A surface that mixes greasy helical side chains with charged groups and exposed loop backbone asks two things of a binder: cover the nonpolar atoms, and leave no buried polar group without a partner. That is the problem posed by this site on Cx9C motif-containing protein 4, a mitochondrial protein from saccharomyceta fungi. The binder is a 123-residue nanobody.

Target sequence: MGLQDDLRTNPPCHPRACAIQDCLTKNNYNEAKCDKLIDALYECCQAFYEKNGEQAKTVSCPKPDLLRLKIKQRKEGQ

Starting nanobody: EVQLLESGGGEVQPGGSLRLSCAASGFTVKLAVLSWYRQAPGKQREWVSTIFLFDNTQYAESVKGRFTISRDNAKNTLYLQMSSLRAEDTAVYYCAKIKGYSWRLTVDSAQYWGQGTLVTVKP

A model of the two together, with the target as the first chain:
Amino acid sequence: MGLQDDLRTNPPCHPRACAIQDCLTKNNYNEAKCDKLIDALYECCQAFYEKNGEQAKTVSCPKPDLLRLKIKQRKEGQ
Amino acid sequence: EVQLLESGGGEVQPGGSLRLSCAASGFTVKLAVLSWYRQAPGKQREWVSTIFLFDNTQYAESVKGRFTISRDNAKNTLYLQMSSLRAEDTAVYYCAKIKGYSWRLTVDSAQYWGQGTLVTVKP
């Protein structure tokens, strides 16, 4: 499923949050094994706030300040 | 194995407060979708509150402003802080782990249940 499709779900970005839960279940809740899926959610959340403004809300996404921190931490680890 | 164990129920006067706890094992609460439900005698079990990834929360309209869901990742425990309690809040309260990332919260959304803790608000 592409990014544009995931932005149009209700709630927005829901499929990417579901994927993380499935991955955690399969991997004994080892967060590190699900890092790519967590990054994919952050990508969707970034696009969600860019499109709808930072006052918008979805239960699938961290608040904008936390999202920016998480994305910064990922860039610095590359 | 997933286990959920509720505690903190008891008797309280109207207007009072209680804090319910749900100790979890077999998974980490940090990234889980977790809910509280309740069941009054003779009634269907009803959704009360859910905490999602990143501590996003939702509440049933009947409890908004009075109940707060939270979690302590270090203790692997979910909480429900209840205040301004009313007689209609009398029920057995259940902790639940939700299937996947369901945002439409019915009884069928729950994958695992605790055994419940009784809250009685005296008339």

Numbering runs sequentially along each chain, without an antibody scheme. All structures are predicted, and the binding changes are computed from them rather than measured.

At the start, the nanobody's CDR1 loop lies against target Gln21, Leu24, Tyr29 and Glu31. CDR2 reaches target Ile20, Leu41, Tyr42 and the loop from Val59 to Pro62, while CDR3 covers the helix around target His14 and neighbouring loops. Each variant is made from and compared with the reference, the best design so far, which is initially the starting nanobody. Substitutions always refer to the binder.

The model's output for Phe52→Tyr is essentially unaltered binding. This CDR2 phenylalanine rests on target Val59, whereas the tyrosine only grazes it. Tyrosine keeps the aromatic ring and adds a hydroxyl, and the looser contact appears to cost little. The reference stays.

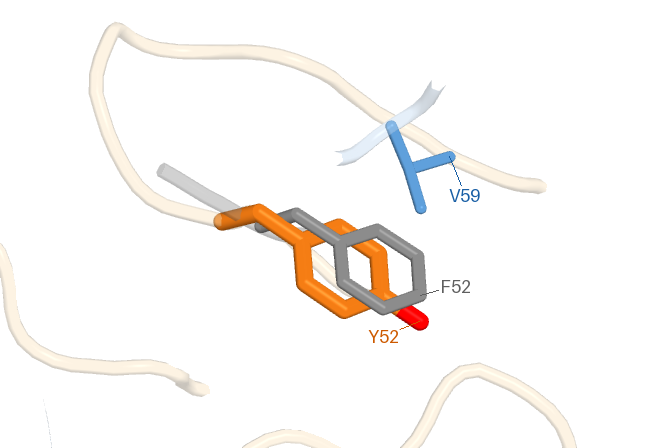
Phe52→Tyr beside target Val59, with the old side chain gray, the new one orange and target residues blue. Only one of the repeated predictions is pictured each time, with dashes for its possible hydrogen bonds; the text follows the consensus of the predictions, so the two can differ.

Phe27→Ile + Tyr101→Phe reads as a non-event for predicted binding. In CDR1, the smaller Ile27 hardly reaches target Tyr29. In CDR3, Phe101 still lies against target His14, Ala17, Cys18, Gln21, Val59 and Ser60, but without a hydroxyl it loses the hydrogen bond to the Val59 backbone. That bond may be worth little, since the same groups can bond to water when the proteins are apart.

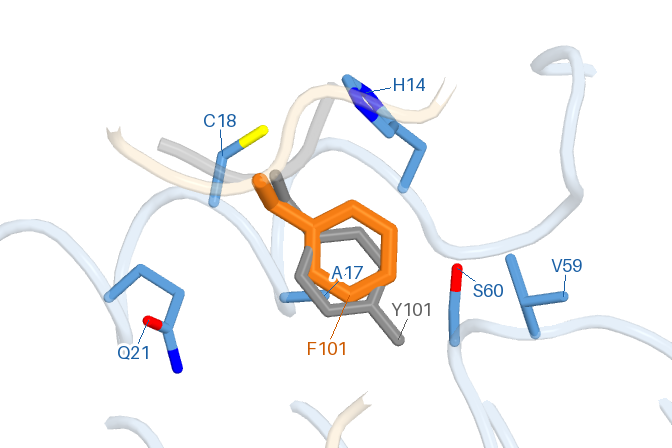
Tyr101→Phe with target His14, Ala17, Cys18, Gln21, Val59 and Ser60.

In the Thr28→Val + Tyr101→Phe variant, modelled recognition of the target is about equal to that of the reference. Valine has nearly the shape of threonine and keeps the CDR1 contact with target Tyr29. Phe101 now covers only target His14, Ala17 and Cys18, keeping its backbone hydrogen bond to His14, which suggests that the tyrosine's wider footprint is dispensable.

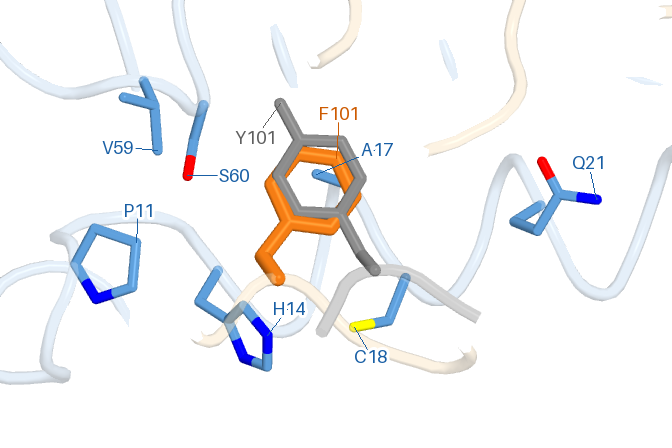
Tyr101→Phe amid target residues including Pro11, His14, Ala17 and Cys18.

Given Val33→Thr + Phe52→Ile, predicted binding drops. In the reference, Val33 of CDR1 touches target Gln21 and Phe52 touches target Val59. The variant cannot be placed reliably, so its contacts are unknown. Added polarity at 33 or the exchange of a flat ring for a branched chain at 52 could be responsible, and neither is kept.

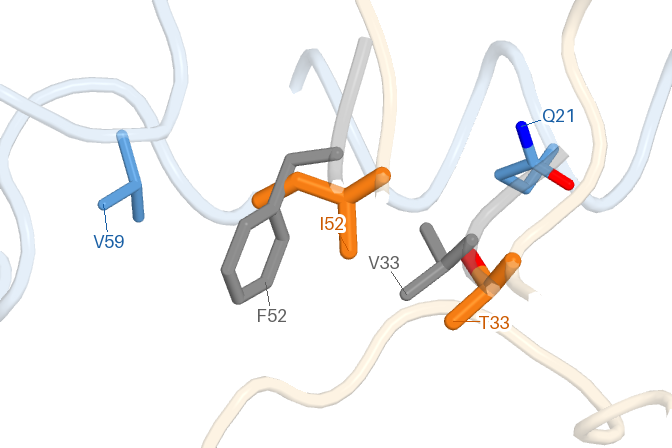
Val33→Thr + Phe52→Ile with target Gln21 and Val59.

Gln58→Glu leaves the binder about as sticky as before in the model. This CDR2 residue stays against target Val59, and its new negative charge forms a salt bridge with target Lys57. Surface ion pairs often do little more than repay the cost of displacing water, which may be why this one brings no clear gain.

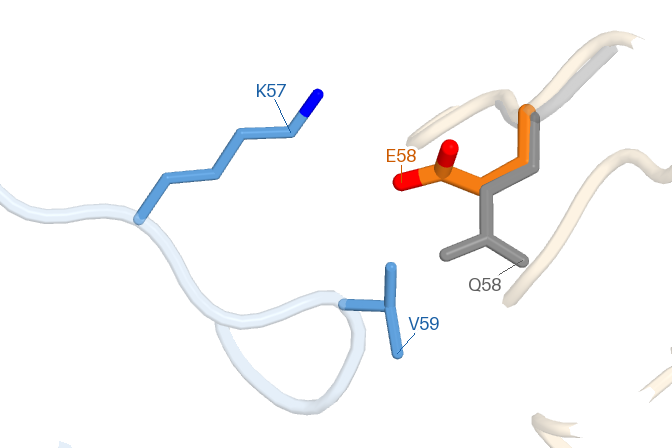
Gln58→Glu with target Lys57 and Val59.

The Ala32→Thr variant is predicted to be about as good a binder as the reference. Either side chain at this CDR1 position only brushes target Gln21. Elsewhere, binder Leu53 gains contact with target Ala17, while binder Lys97 stops leaning on target Tyr29 and binder Tyr101 loses its backbone hydrogen bond to target His14. These shifts may cancel or simply be minor.

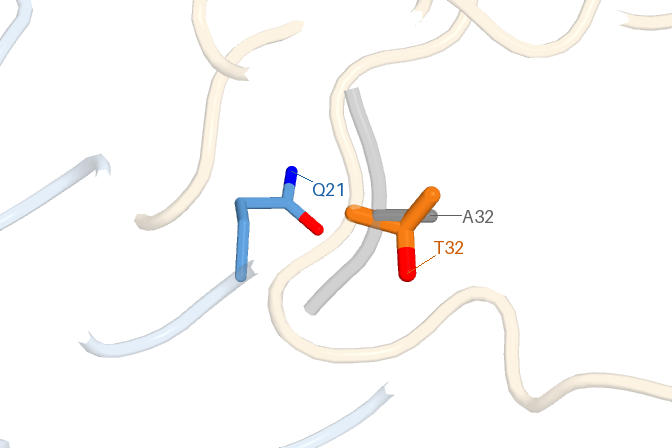
Ala32→Thr beside target Gln21.

For Phe54→Asp + Tyr101→Trp, the model returns severely impaired binding, and no trustworthy pose emerges. In the reference, Phe54 of CDR2 sits on a hydrophobic patch formed by target Leu41, Tyr42 and Pro62. Aspartate would replace that cover with a charge that is costly to bury. This is a plausible cause, although the bulkier tryptophan could also fit poorly along the helix carrying target His14.

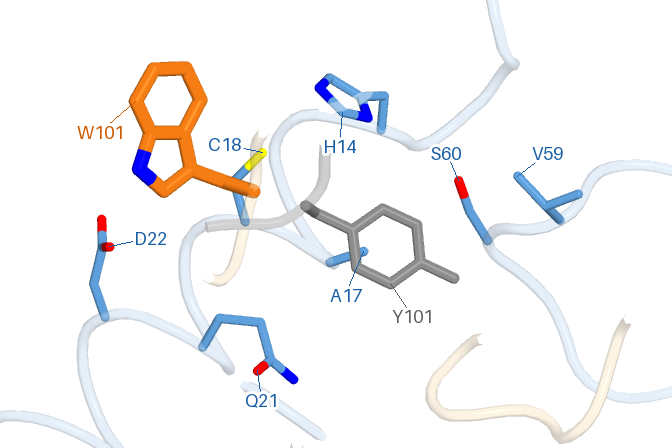
Tyr101→Trp laid onto the reference pose, near target His14, Cys18, Gln21, Asp22 and Val59.

Lys30→Arg + Tyr101→Phe amounts to no real change in computed binding. Arginine preserves the CDR1 salt bridge with target Glu31 but also sits near the like charge of target Lys70. Phe101 retains contact with target His14, Ala17, Cys18 and Val59, and once more the missing hydroxyl seems tolerated.

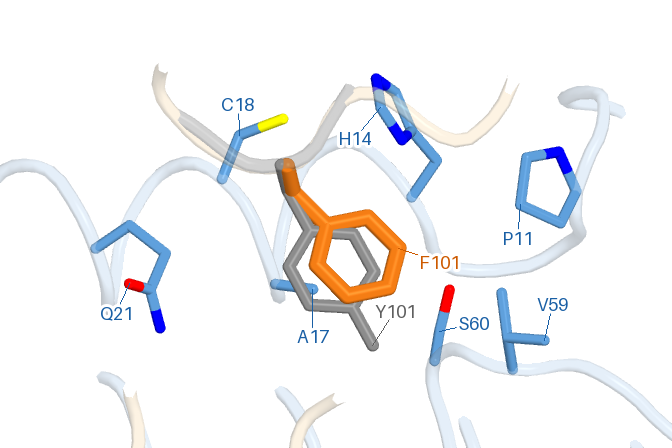
Tyr101→Phe with target residues including His14, Ala17, Cys18 and Val59.

With Phe27→Ile alone, predicted recognition roughly matches the reference. Isoleucine takes over the ring's contact with target Tyr29, and binder Leu31 joins it there. Meanwhile binder Lys97 loses its hydrogen bond and packing with that tyrosine, and binder Lys30 loses its salt bridge to target Glu31. Either these polar links contribute little or the new packing compensates.

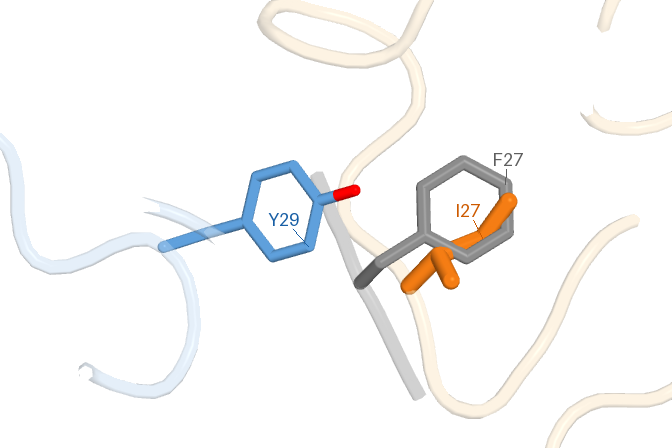
Phe27→Ile beside target Tyr29.

Given Leu31→Tyr + Tyr101→Asn, modelled binding stays about level. In CDR1, Tyr31 keeps leucine's contacts with target Leu24 and Glu31 and its backbone hydrogen bond to Gln21, and it also reaches target Ile20. The small Asn101 merely skims target His14 and Cys18, and binder Lys97 lets go of target Tyr29. A gain at 31 might mask a loss at 101, but the pair cannot establish that.

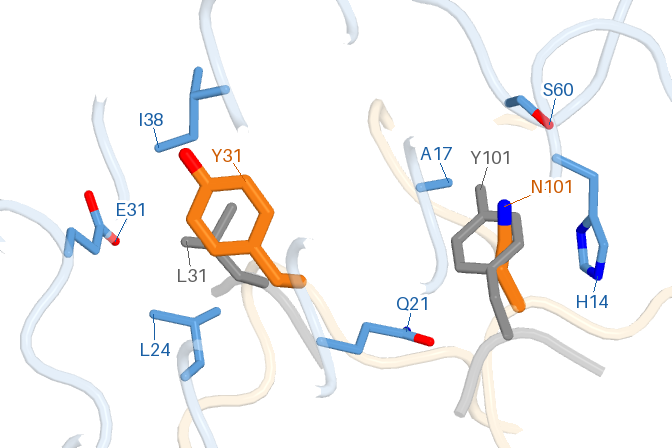
Leu31→Tyr + Tyr101→Asn with target residues including His14, Gln21, Leu24 and Glu31.

Tyr101→Asn + Trp103→Leu is expected to make the binder neither noticeably more nor less sticky. Asn101 keeps the backbone bond to target His14, touches His14 and Ala17, and hydrogen-bonds to target Ser60. Leu103 meets target Pro11 and Val59, where tryptophan covers Asn10, Pro11 and His14, and binder Leu53 picks up target Ala17. The large CDR3 rings thus seem replaceable when smaller residues find other contacts.

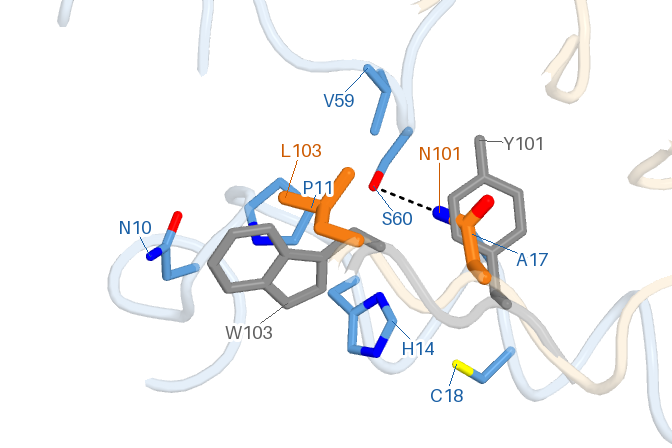
Tyr101→Asn + Trp103→Leu with target residues including Asn10, Pro11, His14, Val59 and Ser60.

The Asn56→Tyr + Tyr101→Val variant is a worse predicted binder than the reference. In CDR2, Asn56 hydrogen-bonds to the backbone of target Val59 and Cys61, whereas tyrosine only rests against Val59. Binder Gln58 also loses its Val59 contact, and Val101 covers just target His14, Ala17 and Cys18. Because a similarly reduced footprint is tolerated with Phe101, suspicion falls on the lost asparagine amide, though it is not tested alone.

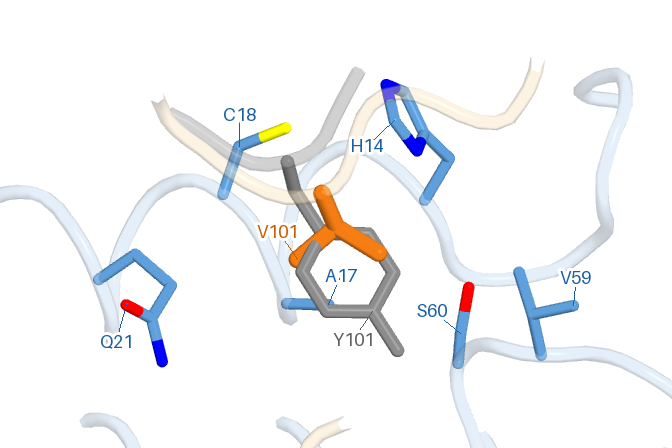
Tyr101→Val with target His14, Ala17, Cys18, Gln21, Val59 and Ser60.

The computed result for Leu31→Thr + Asn56→Lys is greatly impaired binding. With no dependable pose, only the old contacts offer clues. Threonine has less hydrocarbon than leucine to lay on target Leu24, and a long, charged lysine is a poor substitute for a compact amide against the backbone of target Val59 and Cys61. Either or both could do the damage.

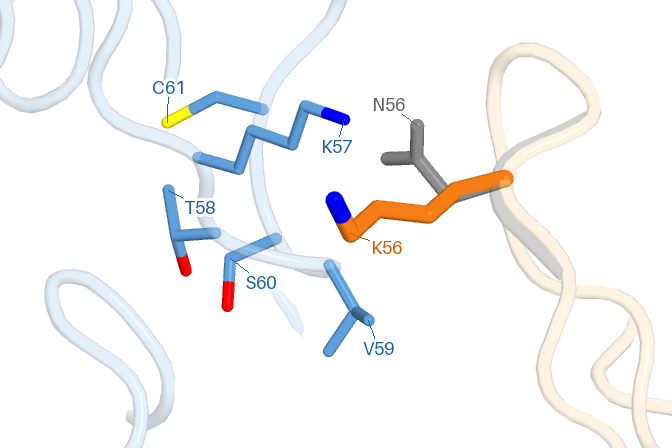
Asn56→Lys laid onto the reference pose, beside target Lys57 through Cys61.

Gly100→Ala comes out as a non-event for predicted binding. This CDR3 glycine lies just within reach of target Gln21, and alanine makes no lasting contact. Binder Tyr101 slips off Gln21, while binder Asn56 gains a hydrogen bond to the backbone of target Thr58. The methyl group seems to be accommodated without benefit, and the starting nanobody remains the reference.

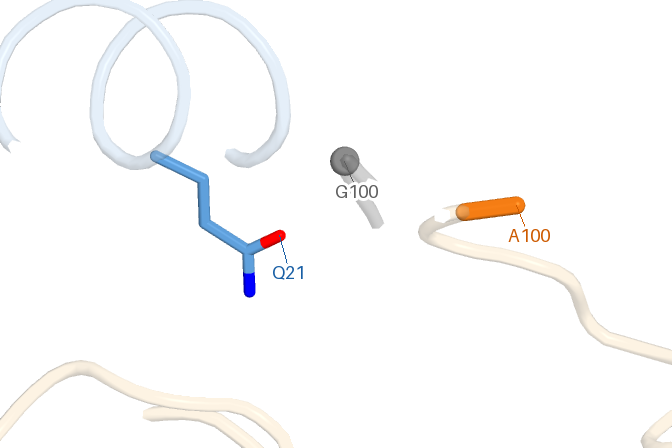
Gly100→Ala beside target Gln21.

In the Lys30→His + Phe52→Ser variant, modelled recognition is poorer than in the reference, and the binder's placement is uncertain. Mostly neutral histidine is unlikely to sustain the salt bridge with target Glu31, and serine offers little to cover target Val59. That bridge disappears without penalty in the Phe27→Ile variant, which points tentatively to the loss of the ring.

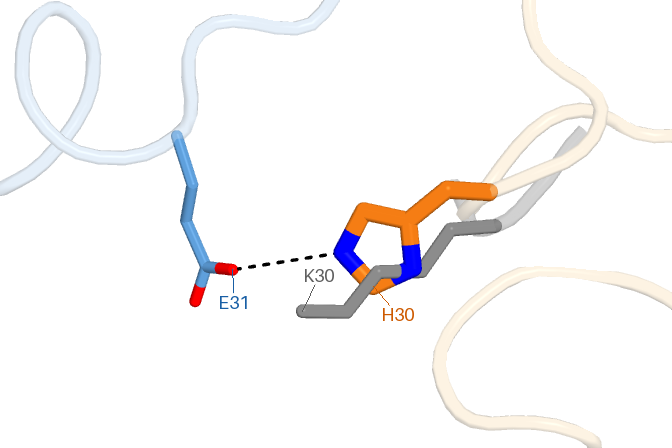
Lys30→His beside target Glu31.

Given Phe52→Tyr + Leu53→Met, predicted binding rises. Tyr52 maintains the contact with target Val59. Next to it in CDR2, leucine touches target Ile20, while methionine spans both Ala17 and Ile20. Its longer, unbranched chain probably moulds better to this nonpolar helix face. Since Phe52→Tyr alone changes little, methionine is the likelier source of the gain, though the two may cooperate. Merely reaching Ala17 seems insufficient, because leucine does so in earlier variants that stay level. Both substitutions enter the new reference.

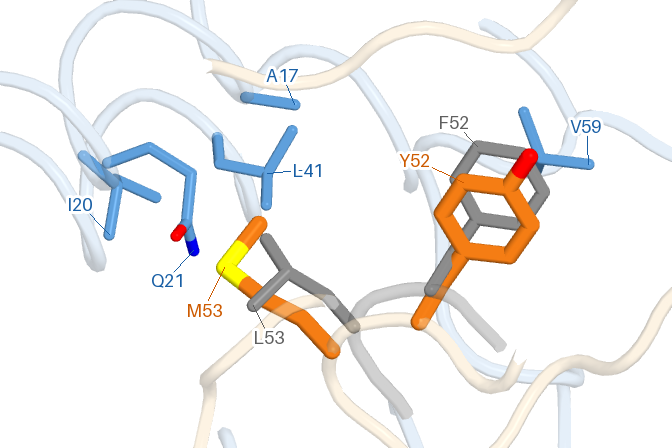
Phe52→Tyr + Leu53→Met with target Ala17, Ile20, Gln21, Leu41 and Val59.

Ser102→Pro renders the binder stickier still in the model. Neither residue at this CDR3 position touches the target consistently, so direct contacts do not explain the result. Proline restricts the backbone and may favour a loop shape suited to binding, but that is conjecture. Pro102 is carried forward alongside Tyr52 and Met53.

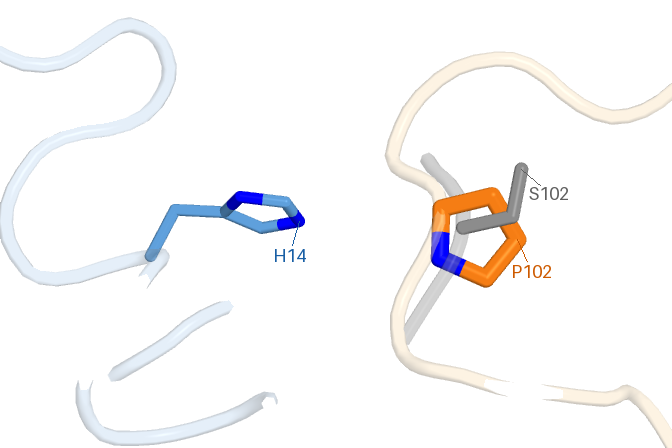
Ser102→Pro with target His14.

The Tyr52→Phe + Met53→Leu variant is computed to bind worse than this reference. It restores the original CDR2 while keeping Pro102. Either ring at 52 meets target Val59, but Met53 now spans target Ala17, Ile20 and Gln21, and leucine retreats to Ile20. Added contacts from binder Phe54, Asn56 and Trp103 to target Cys61, Val59 and Asn10, respectively, apparently fail to compensate. The reversal supports the case for methionine, and the reference stands.

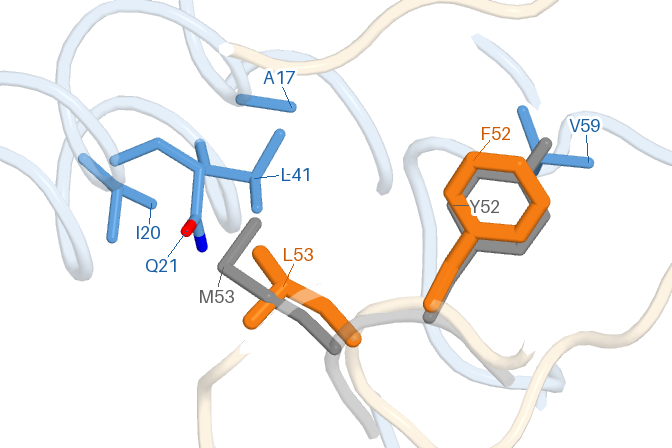
Tyr52→Phe + Met53→Leu with target Ala17, Ile20, Gln21, Leu41 and Val59.

For Tyr52→Ile + Asn56→Thr, the model gives sharply impaired binding. Ile52 still touches target Val59, but binder Gln58 no longer does. Thr56 loses the hydrogen bond to the backbone of target Cys61 and scarcely reaches that residue. Threonine is polar but shorter than asparagine, so reach and geometry probably matter here. Removing the ring at 52 may add to the loss, and neither substitution is kept.

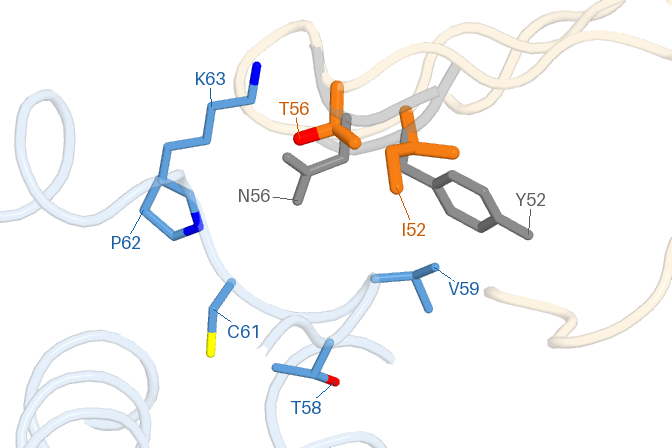
Tyr52→Ile + Asn56→Thr with target Thr58, Val59, Cys61, Pro62 and Lys63.

The best design overall carries Phe52→Tyr + Leu53→Met + Ser102→Pro. It is predicted to bind far better than the starting nanobody, with moderate confidence in the modelled interface.

Final nanobody: EVQLLESGGGEVQPGGSLRLSCAASGFTVKLAVLSWYRQAPGKQREWVSTIYMFDNTQYAESVKGRFTISRDNAKNTLYLQMSSLRAEDTAVYYCAKIKGYPWRLTVDSAQYWGQGTLVTVKP

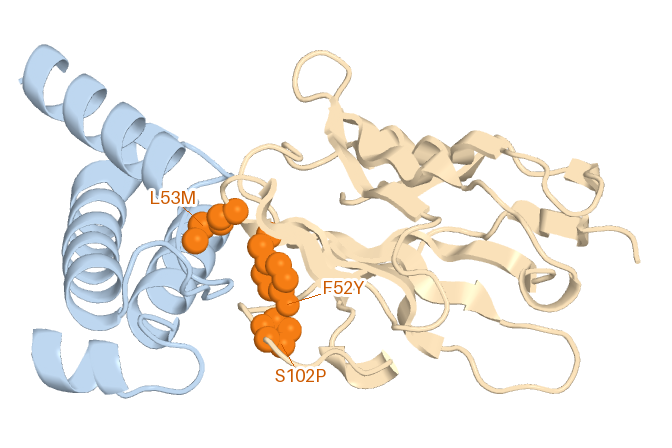
The whole final complex, with the target pale blue, the binder pale orange and the side chains that differ from the start as orange spheres.

The predictions favour a binder anchored through CDR2. They prefer a flexible hydrophobic methionine at 53 across target Ala17, Ile20 and Gln21, with an aromatic ring at 52 against target Val59. They also favour keeping Phe54 on the patch of target Leu41, Tyr42 and Pro62, and the short amide of Asn56 against the backbone of target Cys61. In CDR3, proline is preferred at 102, possibly for its effect on loop shape.

Binder positions 27, 28, 32, 58, 100, 101 and 103 each accept some substitution with little predicted effect, and an extra salt bridge to target Lys57 brings no clear reward. The changes to avoid are removing the ring at 52, putting a charge at 54 and replacing Asn56. Every variant that does so loses predicted binding, although each carries a second substitution that may share the blame.